# A nanobody against a LysR-type helix-turn-helix protein

The starting design is a nanobody that lays its CDR loops and part of its framework against the helices and neighbouring loops of an HTH LysR-type domain-containing protein from Alphaproteobacteria.

Target: MQIRHLSFFVTLAQEKHFGRAARACGVSQPTLSSAIQKLEKDLDAQLIERGQSFRGLTTDGIKVLAWGKRILDNYDLLRADLRVTCSDRKVRQRSGIQSGPLSQDHVKSPEL

Starting nanobody: EVQLVESGGGLVQAGGSLRLSCVASGIGANLDLMAWYRQPPGNERDWVATIYDDKTAYADSVKGRFTVSRDNAKNTLYLQMNSLEPEDTATYYCWDINKNIWGQGTLVTVSS

A model of the two together, with the target as the first chain:
């Protein structure tokens, strides 16, 4: 399971529209759809209600959304802590735990 | 800015019922994606239930006994707890998942 795929799923759940979610993630709709399918395979669960357009989440999708948001928030905290230690500390001396657009952070490295 | 306030906790005998409330207030408050968590004494917060639009998902330990509902006119999320057991003793928190905002919690104690 990749953090990137989880981020795409959470974004889809929030945007409630494949096109908007793809734009928010900076990818094409086929890329977004493929990532969601890979996440479903990795978790052995259907997360979204199937249809030509977004029709909501399954019960499993709702569980994954809540867990996914906590995972992504903690991942952002990890990345922020490392940037403060290894990058410009004077700009980030007030970094705290904040709700933010996790999917908007740029991924510079290959997927884990 | 959004604030969440839980209420309705208290002492109840095993087999009894309680209804918890979570009132959301402030600009931008809504109940589209909300969760209930509980923290038993000396333990970590455990997931109880999540409501996403018109669907809910429940932890196995509470399924069939607890029901989430909401009243959008009052910006209030409810947790109806029936057939309470001593294991349900905890501080109960509501969580606005999108905004990553938690309430202060309400204590539920279930006596034998």
């Amino acid at each position: 399971m990749q953090i990137r795929h989880l981020s795409f799923f959470v974004t889809l759940a929030q945007e409630k529209h494949f096109g908007r979610a793809a734009r928010a993630c900076g990818v094409s709709q086929p890329t977004l759809s493929s990532a969601i399918q890979k996440l479903e395979k990795d978790l052995d669960a259907q997360l979204i209600e199937r249809g030509q357009s977004f029709r909501g989440l399954t019960t499993d999708g709702i569980k994954v959304l809540a867990w996914g948001k906590r995972i992504l928030d903690n991942y952002d905290l990890l990345r922020a802590d490392l940037r403060v230690t290894c990058s410009d500390r004077k700009v980030r001396q007030r970094s705290g735990i904040q709700s933010g657009p996790l999917s908007q952070d740029h991924v510079k490295s290959p997927e884990l | 800015e959004v604030q969440l306030v839980e209420s309705g906790g208290g002492l109840v005998q095993a087999g009894g019922s309680l209804r918890l409330s979570c009132v959301a207030s402030g600009i931008g408050a809504n109940l589209d994606l909300m969760a209930w968590y509980r923290q038993p004494p000396g333990n970590e917060r455990d997931w109880v239930a999540t409501i996403y639009d018109d669907k809910t998902a429940y932890a196995d330990s509470v399924k069939g006994r607890f029901t989430v509902s909401r009243d959008n006119a009052k910006n209030t999320l409810y947790l109806q707890m029936n057939s309470l057991e001593p294991e349900d003793t905890a501080t109960y928190y509501c969580w606005d998942i999108n905004k990553n905002i938690w309430g202060q919690g309400t204590l539920v104690t279930v006596s034998s």

Numbering runs sequentially along each chain. In CDR2, Tyr52 hydrogen-bonds to the backbone of the target's Ala13 and rests against its Ala13, Lys16, Leu57, Ile62 and Leu65. The nanobody's Asp53 and Lys55 form salt bridges with the target's Lys16 and Glu49, respectively, while CDR3 meets the target's Lys69, Arg70 and Asp73. Every mutation below is in the nanobody.

All structures and binding effects here are computed predictions and may be mistaken.

## Tyr52 to Lys

Does Tyr52 to Lys improve on the starting design? No, predicted binding declines sharply. The model cannot place the variant reliably. A flexible, charged chain is probably a poor substitute for a ring among the target's Leu57, Ile62 and Leu65.

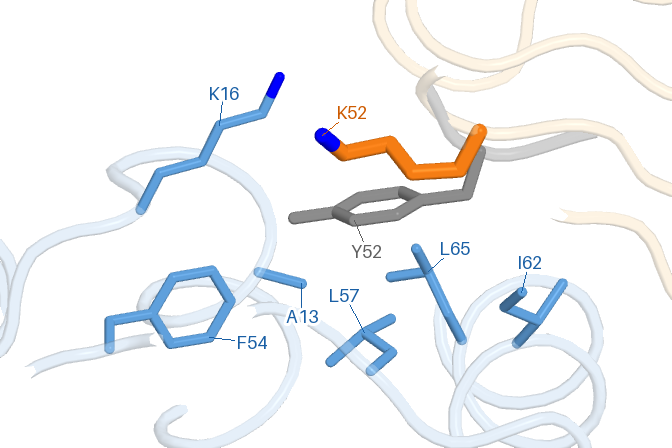
Tyr52 to Lys, laid onto the earlier pose near target Ala13, Leu57 and Ile62, with the old side chain gray, the new orange and the target blue. Dashes in these pictures mark polar contacts in a single prediction; the text counts only contacts that most of the models share.

## Ile97 to Leu

Is Ile97 to Leu, in CDR3, deleterious? No, it is predicted to be about neutral. Isoleucine rests on the target's Lys69, whereas leucine only grazes its Gln14, Leu65, Ala66 and Lys69. Similar size and hydrophobicity may explain the tie. Ile97 stays.

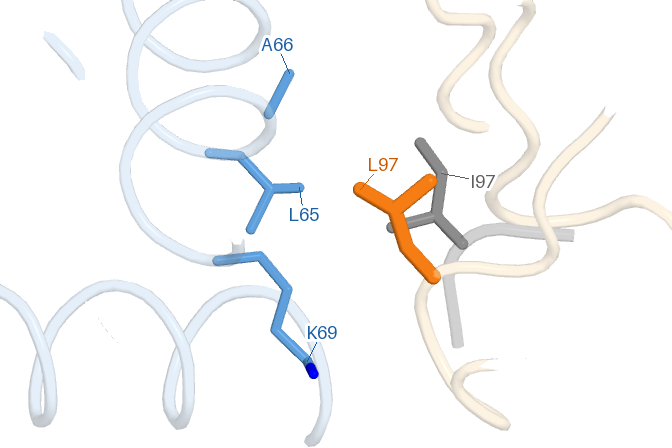
Ile97 to Leu beside target Leu65, Ala66 and Lys69.

## Tyr52 to Phe, Asp53 to Gly

Are Tyr52 to Phe and Asp53 to Gly expected to increase affinity? No, a large decrease is expected, with no dependable pose. The pair removes the hydroxyl that can bond to the target's Ala13 and the charge that meets its Lys16. Either loss could matter.

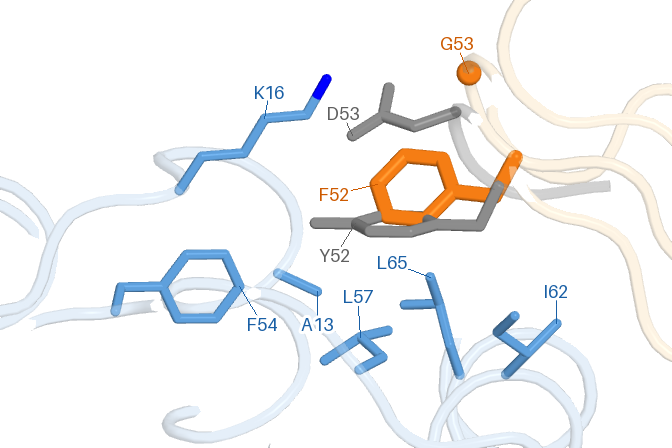
Tyr52 to Phe and Asp53 to Gly near target Ala13, Lys16 and Leu57.

## Tyr52 to Arg, Lys55 to Arg

Does binding improve with Tyr52 to Arg and Lys55 to Arg? No, it is predicted to fall steeply, and the placement is uncertain. Besides losing the ring, the variant replaces a lysine that pairs with the target's Glu49, bonds to its Leu57 backbone and touches its Ile62. We cannot separate the two effects.

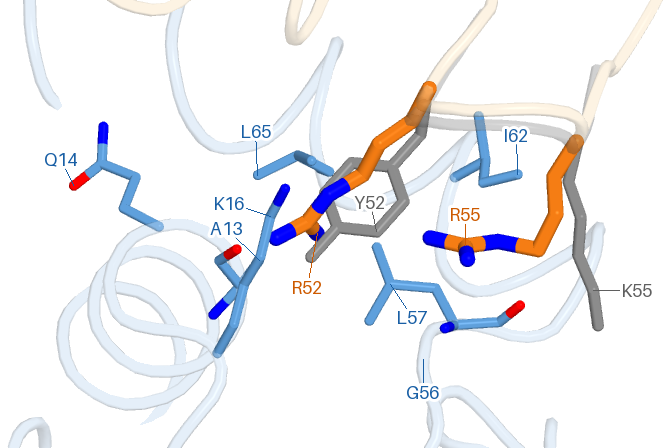
Tyr52 to Arg and Lys55 to Arg, laid onto the earlier pose near target Ala13, Leu57 and Ile62.

## Leu33 to Tyr

Does Leu33 to Tyr, in CDR1, harm binding? No, it is predicted to help. Leucine touches the target's Leu65; tyrosine instead lies against its Lys16, whose long carbon chain can suit a ring.

The pose shifts. Framework Glu44 and Asp46 gain salt bridges to the target's Arg70, and Tyr37 gains contact with its Ala66. Meanwhile Asp53, Trp95 and Ile97 lose their respective contacts with the target's Lys16, Arg70 and Lys69. The benefit may come from this whole rearrangement. Tyr33 is carried forward.

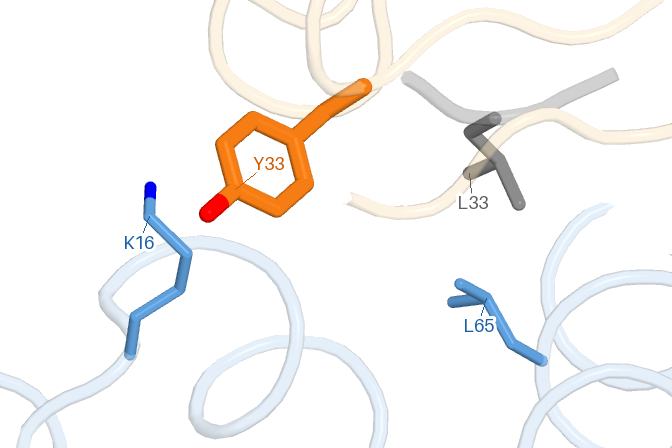
Leu33 to Tyr beside target Lys16 and Leu65.

## Tyr52 to Trp, Trp95 to Phe

Should Tyr52 to Trp and Trp95 to Phe raise affinity over the best design so far? No, a large drop is expected. In a different pose, Trp52 bonds to the backbone of the target's Leu57 instead of Ala13 and touches its Leu57, Thr58, Thr59 and Ile62. In CDR3, the smaller Phe95 loses tryptophan's hold on the target's Lys69.

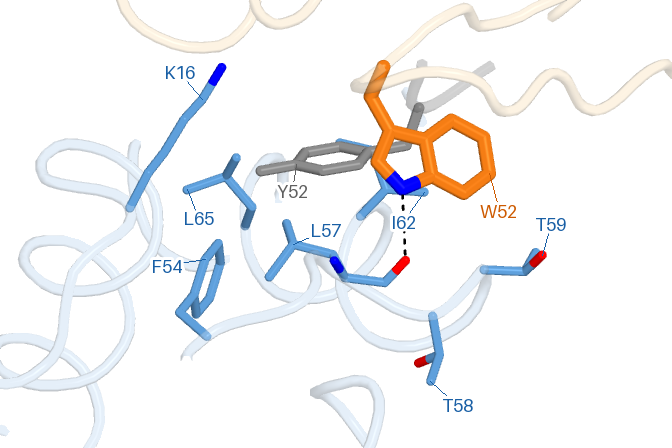
Tyr52 to Trp among target Leu57, Thr58, Thr59 and Ile62.

## Asp54 to Gly, Asn98 to Asp

Do Asp54 to Gly and Asn98 to Asp improve binding? Yes, predicted binding improves. In CDR3, Asp98 turns asparagine's hydrogen bond to the target's Lys16 into a salt bridge, a plausible source of the gain. CDR2 position 54 has no lasting contact either way, though glycine could help indirectly. Both mutations are kept.

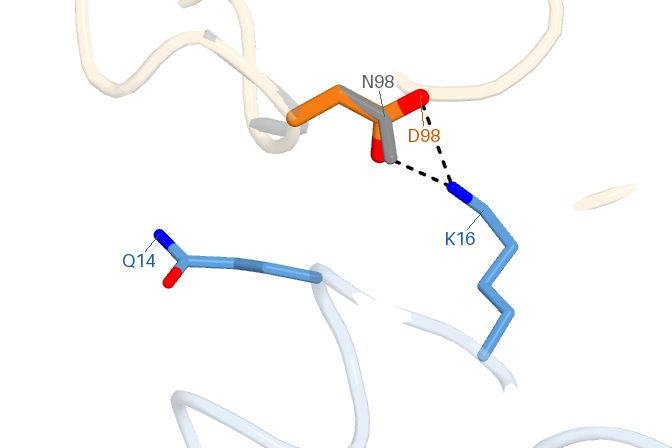
Asn98 to Asp beside target Gln14 and Lys16.

## Ala57 to Thr

Is Ala57 to Thr, in CDR2, deleterious? Yes, strongly so in the prediction, which finds no convincing pose. Alanine sits against the target's Ile62, and that nonpolar surface may accommodate a hydroxyl poorly.

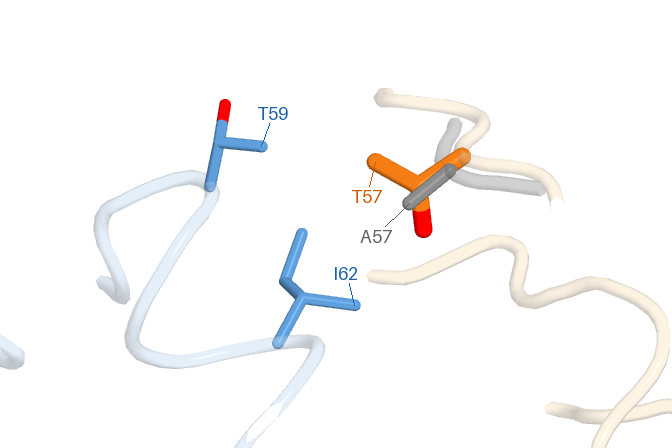
Ala57 to Thr, laid onto the earlier pose near target Thr59 and Ile62.

## Tyr52 to Phe, Trp95 to Tyr

Would we expect higher affinity from Tyr52 to Phe with Trp95 to Tyr? No, we expect much lower affinity, and the pose is unresolved. Phenylalanine lacks a hydroxyl for the target's Ala13 backbone, and tyrosine offers its Lys69 a smaller ring. Either could be responsible.

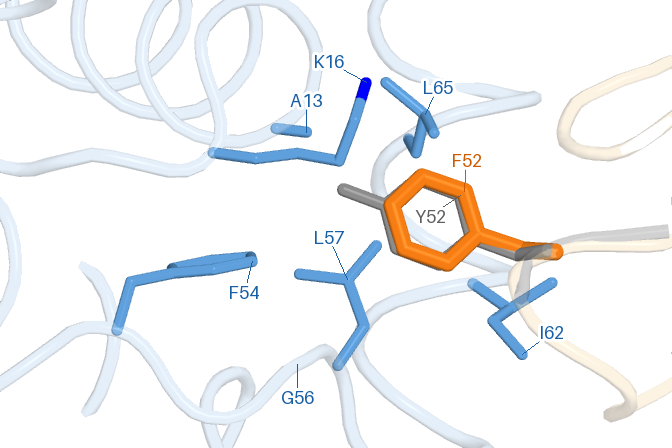
Tyr52 to Phe near target Ala13, Leu57, Ile62 and Leu65.

## Trp95 to Tyr

Does Trp95 to Tyr alone improve on the best design so far? No, predicted binding declines greatly. Tyrosine still rests on the target's Lys69 and even adds a hydrogen bond to it. However, framework Tyr37 loses the target's Ala66, and Arg45 loses a backbone hydrogen bond with its Arg70. Tryptophan's broader ring may help seat the framework.

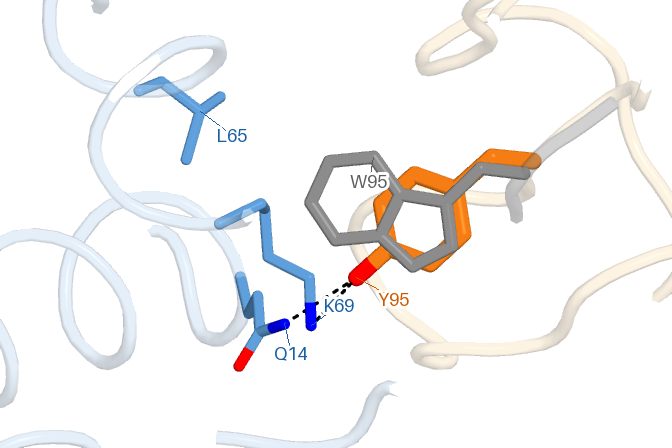
Trp95 to Tyr beside target Gln14, Leu65 and Lys69.

## Tyr33 to Phe, Asp98 to Arg

Are Tyr33 to Phe and Asp98 to Arg harmful? Yes, they are predicted to weaken binding. Phe33 keeps the contact with the target's Lys16, but Arg98 replaces a salt bridge with positive charge near its Lys16 and Arg20. Repulsion is a likely contributor, and Tyr37 also loses the target's Ala66.

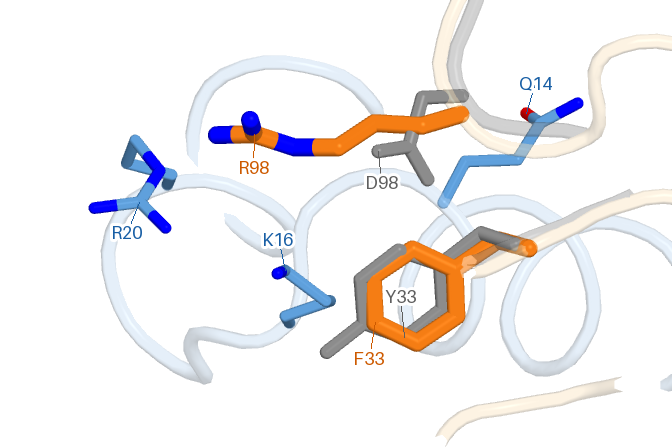
Tyr33 to Phe and Asp98 to Arg near target Lys16 and Arg20.

## Asp98 to Glu, Asn100 to Glu

Is an affinity gain expected from Asp98 to Glu and Asn100 to Glu, both in CDR3? No, a decrease is expected. Glu98 retains the salt bridge to the target's Lys16. Glu100 trades a hydrogen bond to its Lys69 for a salt bridge and also bonds to its Gln14. The pose shifts, but these favorable-looking contacts do not explain the decline.

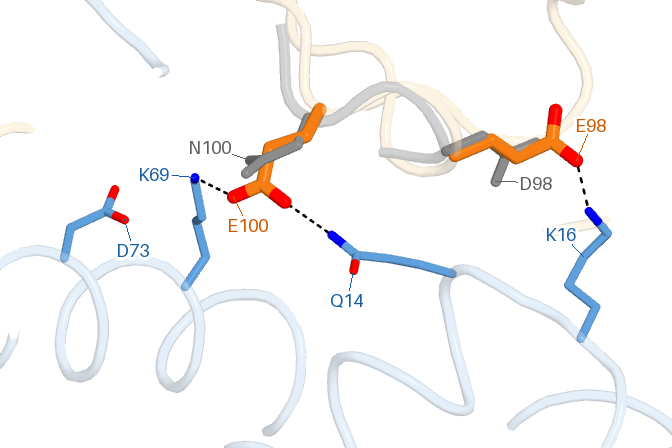
Asp98 to Glu and Asn100 to Glu near target Gln14, Lys16 and Lys69.

## Ile97 to Ser

Does Ile97 to Ser give better binding? No, predicted binding is far weaker, with no trustworthy placement. In the best design so far, Ile97 leans on the target's Leu65 and bonds through its own backbone to the target's Gln14. Since leucine was tolerated earlier, serine probably supplies too little nonpolar bulk.

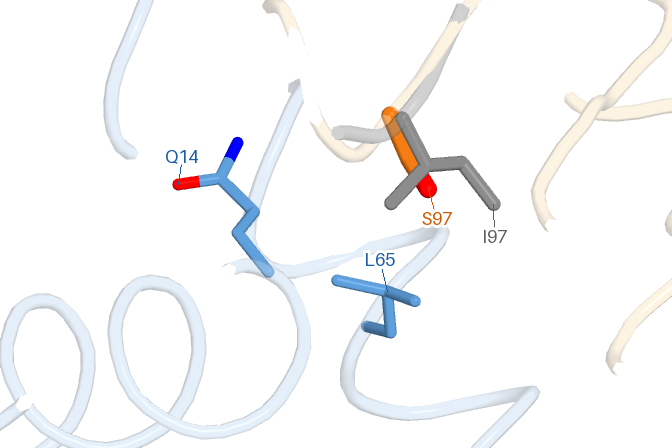
Ile97 to Ser, laid onto the earlier pose near target Gln14 and Leu65.

## Thr50 to Ser, Ala57 to Thr

Are Thr50 to Ser and Ala57 to Thr, both in CDR2, detrimental? Yes, severely, by prediction. Both original residues rest on the target's Ile62. In a different pose, Ser50 only brushes it, and Thr57 merely skims the target's Thr59. Thr57 fares badly alone, so serine's share is unknown.

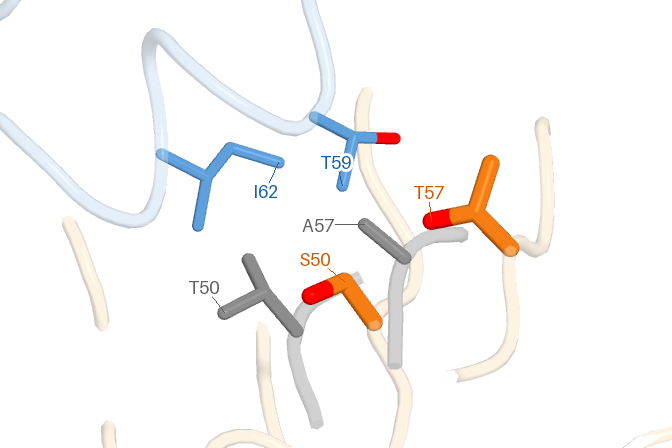
Thr50 to Ser and Ala57 to Thr near target Thr59 and Ile62.

## Asp53 to Ala, Ala57 to Ile

Should Asp53 to Ala and Ala57 to Ile increase affinity? Yes, an increase is expected. Position 53 now has no stable contact with either side chain, while Ile57 keeps the target's Ile62 and also reaches its Lys63. Isoleucine branches like threonine, which suggests that threonine's trouble is polarity, although Ala53 may share the credit here. Both mutations are kept.

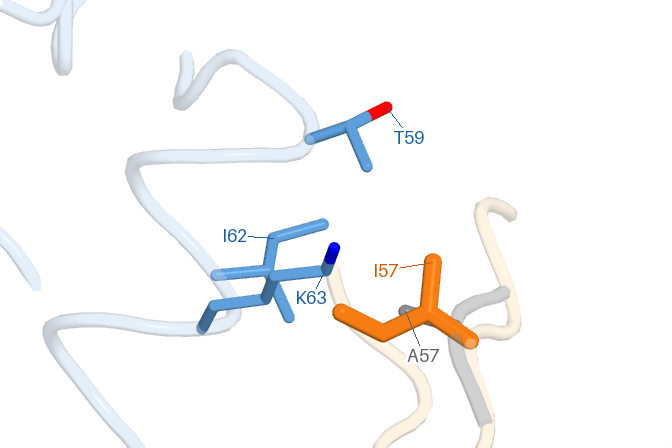
Ala57 to Ile beside target Thr59, Ile62 and Lys63.

## Tyr52 to Trp, Asn100 to Gln

Do Tyr52 to Trp and Asn100 to Gln improve on the best design so far? No, predicted binding falls a long way. Trp52 spreads onto the target's Lys16, Phe54 and Gly56 but loses its Leu65 and the hydrogen bond to its Ala13. Gln100 bonds to the target's Gln14 instead of Lys69. Ile97 loses its backbone bond to that Gln14, and Tyr37 loses the target's Ala66.

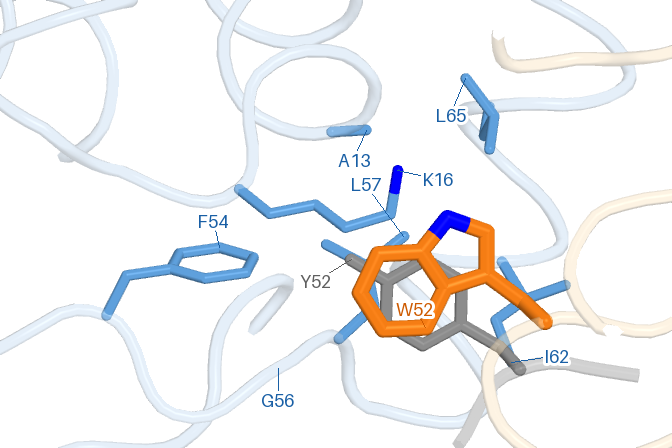
Tyr52 to Trp among target Ala13, Lys16, Phe54 and Leu57.

## What this target wants

The best design overall carries Leu33 to Tyr, Asp53 to Ala, Asp54 to Gly, Ala57 to Ile and Asn98 to Asp. It is predicted to bind far better than the start, with a confidently modelled interface.

Final nanobody: EVQLVESGGGLVQAGGSLRLSCVASGIGANLDYMAWYRQPPGNERDWVATIYAGKTIYADSVKGRFTVSRDNAKNTLYLQMNSLEPEDTATYYCWDIDKNIWGQGTLVTVSS

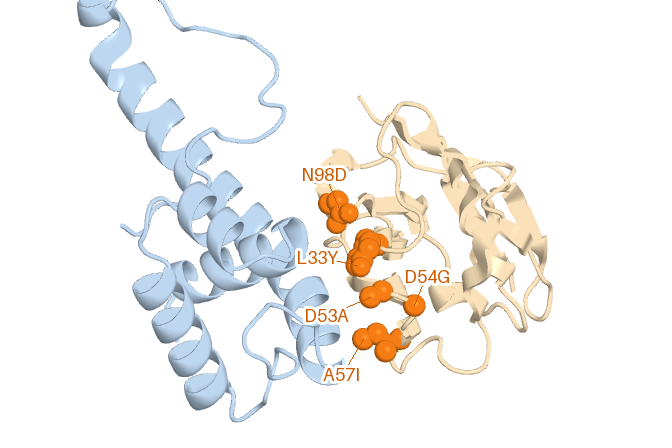
The final complex, with the target pale blue, the nanobody pale orange and side chains that differ from the start as orange spheres.

The predictions favor nonpolar contact with the target's Leu57, Ile62 and Leu65, supplied by the nanobody's Tyr52, Thr50, Ile57 and a bulky aliphatic residue at 97. Tyr52 also bonds to the target's Ala13 backbone. Every variant replacing it fares much worse, though only lysine is tried alone.

They also favor meeting the target's lysines with both a ring and a polar partner: Tyr33 and Asp98 for Lys16, and Trp95 and Asn100 for Lys69. Around these, the nanobody's Lys55 pairs with the target's Glu49, and framework Glu44 and Asp46 with its Arg70.

They argue against small polar side chains at nanobody positions 57 and 97, a smaller ring at 95 and, less certainly, positive charge at 98. An added hydrogen bond or salt bridge is no guarantee of a predicted gain, especially when the rest of the interface moves.